Student: What are the two sequences?

Tutor: The target is a PD(D/E)XK endonuclease domain-containing protein from Candidatus Levybacteria: MTHGVLPGIIAIVNTKRKGSLAVGEAIAYFTKNENSVLIPVSDCDKYDLAIDRDGIIKRIQCKYSNDNEPSGAFIVDLRTFGGYREKTYYAKYLKDDFDLLFVYCSNGDKYLIPMEKILGKSHLALGVKSWNEYKC

The starting binder is a nanobody, numbered sequentially along its chain: QVKLEESGGGLVQAGGSLRLSCAASGSVDEINEIGWFRQAPGKEREFVADIDLDDGYRYYADSVKGRFTIYRDNYKNTVYLQMNSLKPEDTAVYYCNAMIRYTTEEYWGQGTQVTVSS

Backbone model:
């Protein structure tokens, strides 16, 4: 709880805002890497933000992962977004849903993974075997 | 193209065990994940377990953790679901699913009935 205890600014993110935490980290990350960050004005269930670098737009989906595995893996569930679709009781991301997946893990690790690398996957296990080349 | 054939379903008493098999044929080298889903009468199909064939990582629904184990047999392109401590709530048609690497393409088996009597 930070409201009322910090003068002037509430900057502390609590566990109720896990999704917002990943978006906040993405904004900071992309800004530091000289991108303009664009936020959808209308509701968008396929990506959380976009980036513009030199006129090239990329759409970013953000995920937060807390380590719940004894192996130390950070699990990302790729099937939950849009999961109330009429014909599918789990939802997979489609090729045109976004361009990059940004994952922020509770240990501070960050991953930026192209959409084409996650097609055909329902989960990711970060920090244990695969995906280390996408750490950022 | 990939074909999946499930087997091993049947009737079992509560507390019992059953092993389901999913045999894959065709373009099996293109498969990234093989998993199991189930659908009880009047309910939506739900995820049960899957295994990533590239890194071997296994994923389970909370309702089956500690009771079900998914594993593969490299010789036969077959994935198994060992179901222990079965409950009447596990009664469903169980479907095998294969997802194709780097695509949105997936394949489903015909399903196998599992019935757990109290």
């Amino acid at each position: 709880m930070t409201h009322g205890v910090l003068p002037g600014i509430i900057a502390i993110v609590n566990t109720k805002r896990k999704g917002s935490l990943a978006v906040g980290e993405a904004i900071a990350y992309f800004t530091k890497n000289e991108n303009s960050v664009l936020i959808p004005v209308s509701d968008c269930d396929k990506y959380d933000l976009a980036i513009d670098r030199d006129g090239i737009i990329k759409r970013i989906q953000c995920k937060y992962s807390n380590d719940n595995e004894p192996s130390g893996a950070f699990i990302v569930d790729l099937r939950t977004f849009g999961g109330y679709r009429e014909k599918t009781y789990y939802a997979k991301y489609l090729k045109d849903d976004f361009d990059l997946l940004f994952v922020y893990c509770s240990n501070g690790d960050k991953y930026l993974i192209p959409m084409e690398k996650i097609l055909g996957k329902s989960h990711l296990a970060l920090g244990v075997k695969s995906w280390n080349e996408y750490k950022c | 193209q990939v074909k999946l054939e499930e087997s091993g379903g049947g009737l079992v008493q509560a507390g019992g065990s059953l092993r389901l098999s999913c045999a894959a044929s065709g373009s099996v080298d293109e498969i990234n994940e093989i998993g199991w889903f189930r659908q009880a009468p009047g309910k939506e199909r739900e995820f049960v377990a899957d295994i990533d064939l590239d890194d071997g990582y296994r994923y389970y629904a909370d309702s089956v953790k500690g009771r079900f184990t998914i594993y593969r047999d490299n010789y036969k392109n077959t994935v198994y679901l060992q179901m222990n401590s079965l409950k009447p709530e596990d009664t469903a048609v169980y479907y095998c699913n294969a997802m194709i690497r780097y695509t949105t393409e997936e394949y489903w088996g015909q399903g196998t009935q599992v019935t757990v009597s109290s």

Student: Where do they meet?

Tutor: Around the target's Leu119 to Ala125 stretch. The binder's CDR1 and CDR2 face target Lys121 and Ser122, its Tyr57 and Tyr59 rest against target Ile75, and CDR3 runs along target Leu119 and Gly120 toward Lys92. All structures here are computed rather than measured, and each change in binding reflects how a prediction rates that variant's interface.

Student: What does N97F do?

Tutor: The calculation sees no real difference, so the starting design remains the incumbent. This CDR3 position has no steady target contact as Asn or Phe. Elsewhere, target Lys121 trades its salt bridge with binder Glu33 for one with Asp54, without net benefit.

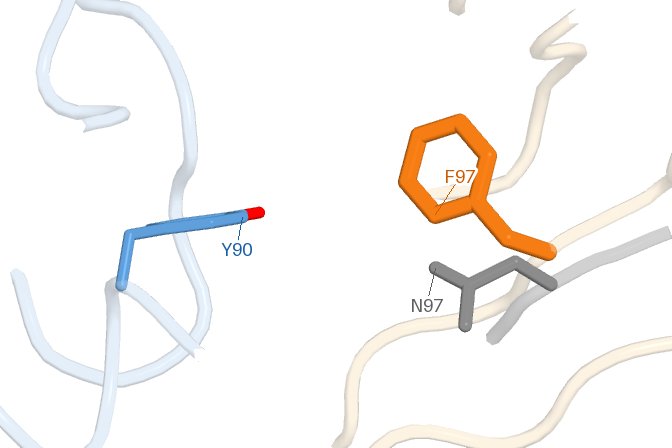
N97F near target Tyr90, with the old side chain in gray, the new one in orange and the target in blue. Here and below, any dashes link polar atoms that lie close in one sampled model; the description keeps to bonds found in a majority of the models.

Student: And D50Q, in CDR2?

Tutor: Predicted binding is about the same, and the incumbent stays. Binder Asp50 hydrogen-bonds to target Ser122; the longer, neutral Gln keeps that bond and also reaches His123. Meanwhile, binder Met99 loses its packing on target Lys121. A negative charge seems unnecessary at position 50.

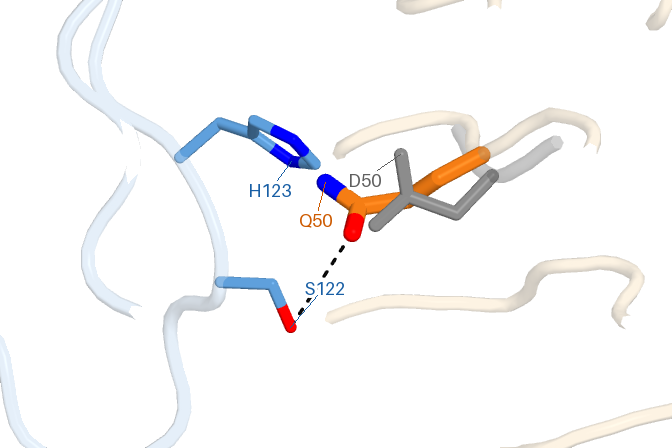
D50Q with target Ser122 and His123.

Student: What about N32G, in CDR1?

Tutor: It is a better predicted binder and becomes the incumbent. Binder Asn32 hydrogen-bonds to the backbone of target Gly120, whereas Gly only grazes Lys121. Binder Asp54 replaces Glu33 in a salt bridge to that lysine, and Asp55 engages target Ser130, though Asp50 loses its bond to Ser122. Removing the side chain may let the loops settle differently. The salt bridge swap is unlikely to be the whole reason, since both earlier candidates show it too.

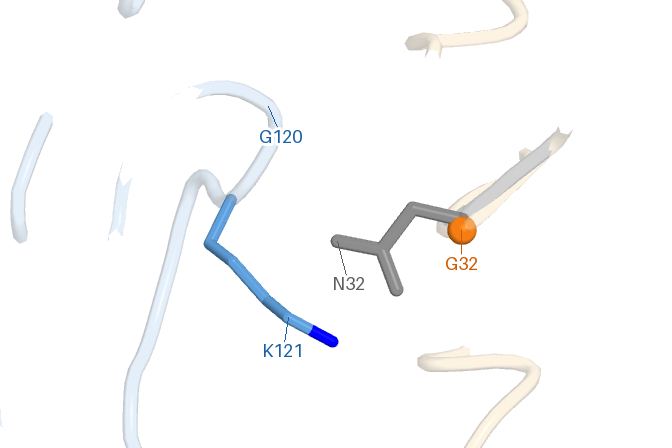
N32G with target Gly120 and Lys121.

Student: How does T104K fare?

Tutor: The calculation strongly disfavors it, and it is dropped. In the incumbent, Thr104 of CDR3 packs against target Lys92 and Lys95. The candidate cannot be placed reliably, so its contacts are unknown, but a long, positive side chain beside those lysines plausibly brings repulsion and crowding.

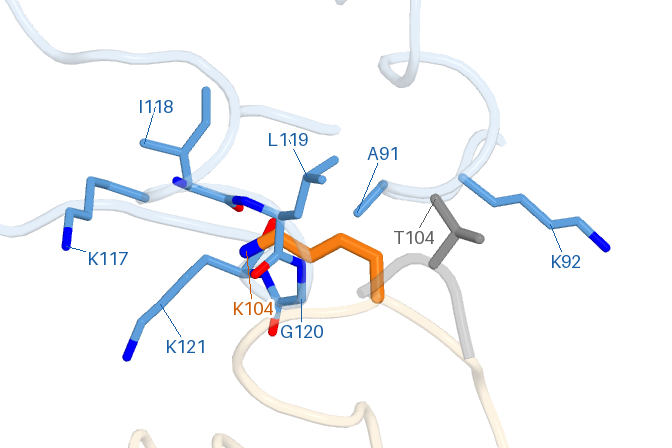
T104K laid onto the earlier design's pose, with target residues including Lys92, Lys117 and Leu119.

Student: What happens with L53A/M99L?

Tutor: The pair is favored by the calculation, and both mutations are carried forward. Position 53 in CDR2 makes no steady target contact before or after. In CDR3, Met99 lies against target Gly120, while Leu also reaches Tyr89 and Lys121. Binder Asp50 regains target Ser122, Glu33 bonds to the His123 backbone, and Asp52 packs on Lys121. Branched, hydrophobic Leu may fit this surface more snugly, but neither mutation appears alone, so the credit cannot be assigned.

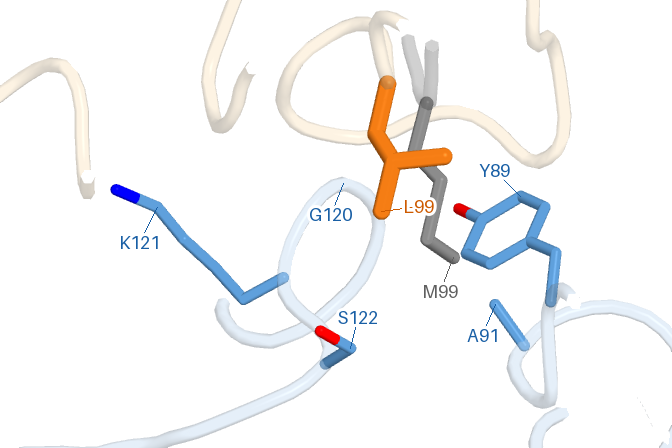
M99L with target Tyr89, Gly120 and Lys121 among the surrounding residues.

Student: What if G32N restores the original residue?

Tutor: That gives a poorer predicted binder, so Gly stays. The incumbent's Gly32 hydrogen-bonds through its backbone to target Lys121. Asn turns to target Gly120 instead, and although binder Glu33 regains its salt bridge, the Asp54 bridge and the Asp52 packing on Lys121 disappear. The Asn contact seems to come at its neighbors' expense.

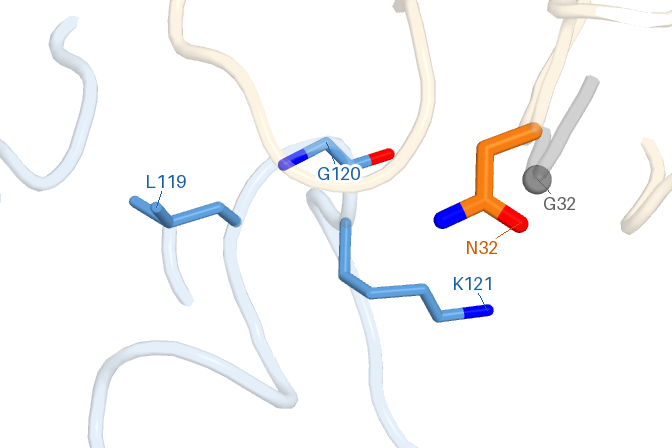
G32N with target Leu119, Gly120 and Lys121.

Student: And G32Q?

Tutor: This candidate is a much poorer predicted binder and is set aside. Gln lies against target Lys121 in place of the backbone hydrogen bond, and again the binder's Asp52 packing and Asp54 salt bridge are lost. The longer amide may intrude where the lysine meets CDR2.

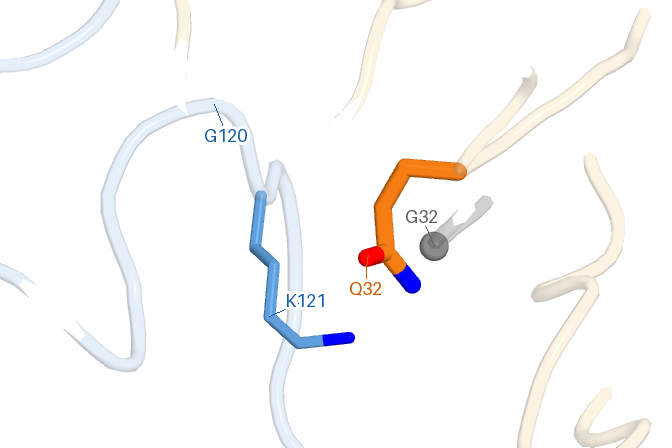
G32Q with target Gly120 and Lys121.

Student: What does the calculation make of D50G/D54Y?

Tutor: It disfavors the pair heavily, leaving the incumbent in place. Binder Asp50 bonds to target Ser122 and Asp54 pairs with Lys121. Gly has no side chain for the first role, and Tyr has no charge for the second. No dependable binding arrangement emerges, and either mutation, or both, could be responsible.

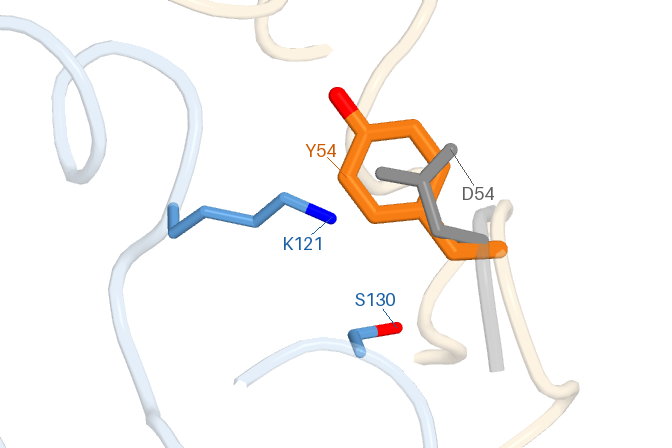
D54Y laid onto the earlier design's pose, with target Lys121 and Ser130.

Student: How about I100P, in CDR3?

Tutor: Predicted binding falls sharply, so Ile stays. Both residues only brush target Leu119 and Gly120, and binder Asp52 merely loses its packing on Lys121, so the contacts explain little. Proline restricts the backbone and lacks an amide hydrogen, which might disturb the shape of CDR3.

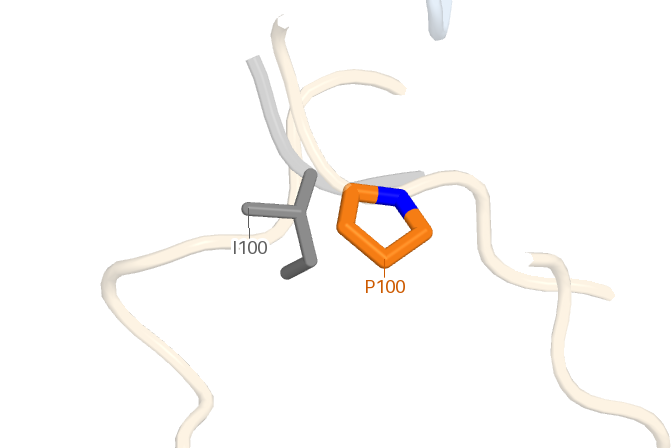
I100P, with no target residue near enough to be drawn.

Student: And G32P?

Tutor: It comes out about level in the calculation, and the incumbent keeps Gly. Pro gives up the backbone bond to target Lys121 and makes no steady contact. Binder Glu33 loses some contacts with target Ser122 and His123 but regains its salt bridge, while Arg101 bonds to the backbone of target Lys117 and Leu119. The Asp54 bridge survives. Compact Pro may be tolerated because, unlike Asn and Gln, it stays out of the way.

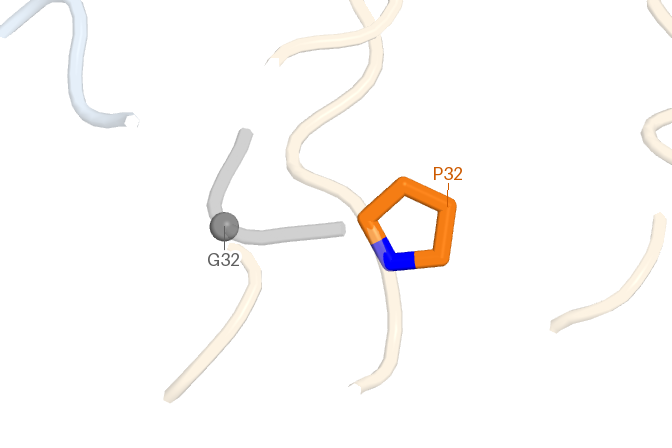
G32P, with the old binder laid onto the new pose and no target residue near enough to be drawn.

Student: What comes of L99N/R101K?

Tutor: Predicted binding is essentially unchanged, and neither CDR3 mutation is kept. Asn99 exchanges Leu's packing on target Tyr89, Gly120 and Lys121 for a hydrogen bond to the Gly120 backbone. Arg101 scarcely meets the target, and Lys has no steady contact. The binder's Asp50 bond and Asp54 bridge go, while Glu33 pairs with target Lys121 and Thr104 gains packing on Leu119. At least in this combination, position 99 need not be hydrophobic.

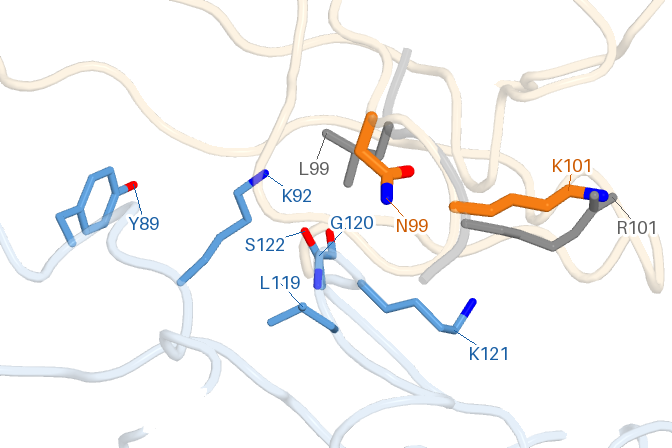
L99N/R101K with target residues including Tyr89, Leu119, Gly120 and Lys121.

Student: What about D52S, in CDR2?

Tutor: It is strongly disfavored by the calculation and is discarded. Binder Asp52 both packs on target Lys121 and forms a salt bridge with it, while Ser offers only a hydrogen bond. Binder Glu33 picks up a bridge to the lysine but loses its bond to the His123 backbone, and Tyr59 loses target Leu124. This suggests that a negative charge matters at position 52 itself.

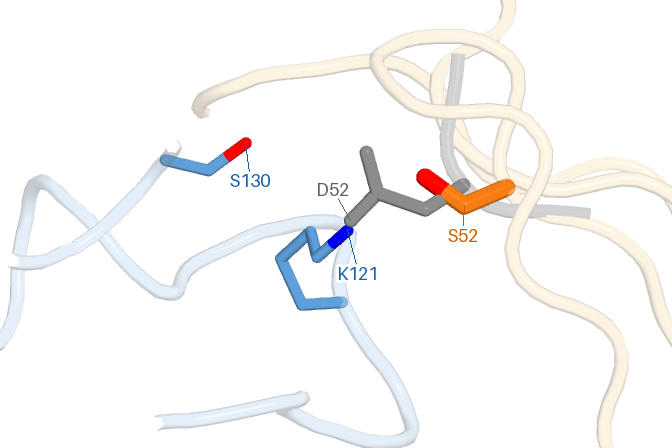
D52S with target Lys121 and Ser130.

Student: And T104Q?

Tutor: It is a poorer predicted binder, so Thr remains. Where Thr packs on target Lys92 and Lys95, Gln lies against Leu94 and Lys95 and bonds to the Lys95 backbone. Binder Glu33 also loses its bond to target His123. Since Gln is neutral, length may count against a residue here, with positive charge perhaps adding to the penalty for Lys.

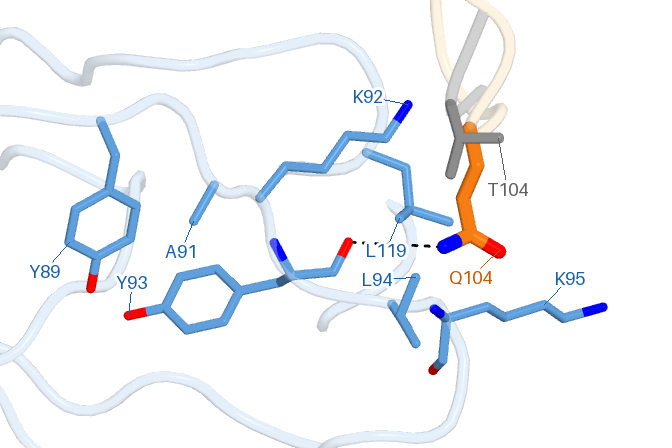
T104Q with target Lys92, Leu94 and Lys95 among the nearby residues.

Student: What does Y102G do?

Tutor: The calculation is indifferent to it, and the incumbent stands. Removing this CDR3 ring ends its packing on target Lys117, but the backbone-to-backbone hydrogen bond with Leu119 persists, and binder Asp55 gains contact with target Lys129. The ring appears dispensable, with the main chain perhaps doing the useful work.

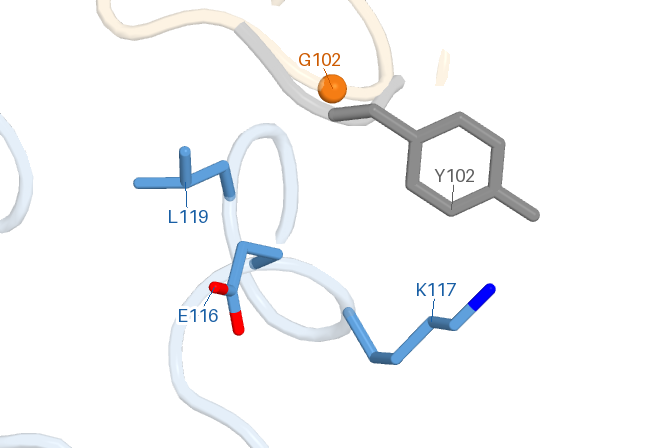
Y102G with target Glu116, Lys117 and Leu119.

Student: And D52W?

Tutor: It is a far poorer predicted binder and is not adopted. Trp replaces the Asp that pairs with target Lys121, and the prediction finds no convincing placement for the candidate. Bulk may contribute, but small Ser also fares badly, so the missing charge is the likelier shared cause.

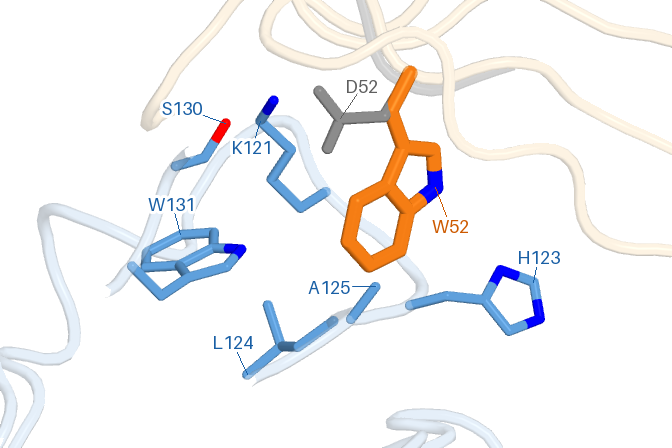
D52W laid onto the earlier design's pose, with target residues including Lys121, His123 and Ser130.

Student: Which design comes out best overall?

Tutor: The one carrying N32G/L53A/M99L. It is a much better predicted binder than the start, although confidence in its modelled interface is only moderate. Its sequence is: QVKLEESGGGLVQAGGSLRLSCAASGSVDEIGEIGWFRQAPGKEREFVADIDADDGYRYYADSVKGRFTIYRDNYKNTVYLQMNSLKPEDTAVYYCNALIRYTTEEYWGQGTQVTVSS

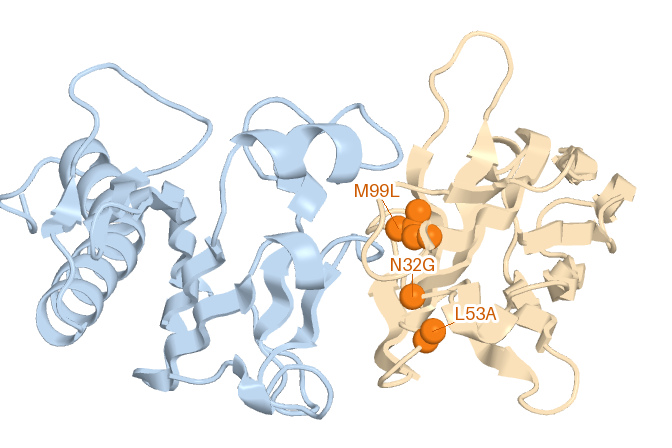
The whole final complex, with the target in pale blue, the binder in pale orange and the side chains that differ from the start as orange spheres.

Student: So what does this target want from a binder?

Tutor: The predictions favor acidic side chains around target Lys121, above all binder Asp52, with Asp54 alongside. They favor Gly at binder position 32, with Pro tolerated, and short Thr at 104, beside target Lys92 and Lys95. Leu99 goes well with Ala53, and position 50 accepts Asp or Gln as a partner for target Ser122.

The modelled interface also rests on CDR3 backbone bonds to target Leu119 and Gly120, on binder Tyr57 and Tyr59 covering target Ile75, and on binder Glu33 and Glu106 meeting target Ser122 and Lys92, although no candidate mutates those four side chains.

The predictions argue against Asn or Gln at binder position 32, Ser or Trp at 52, Pro at 100, Lys or Gln at 104, and giving up Asp50 and Asp54 together.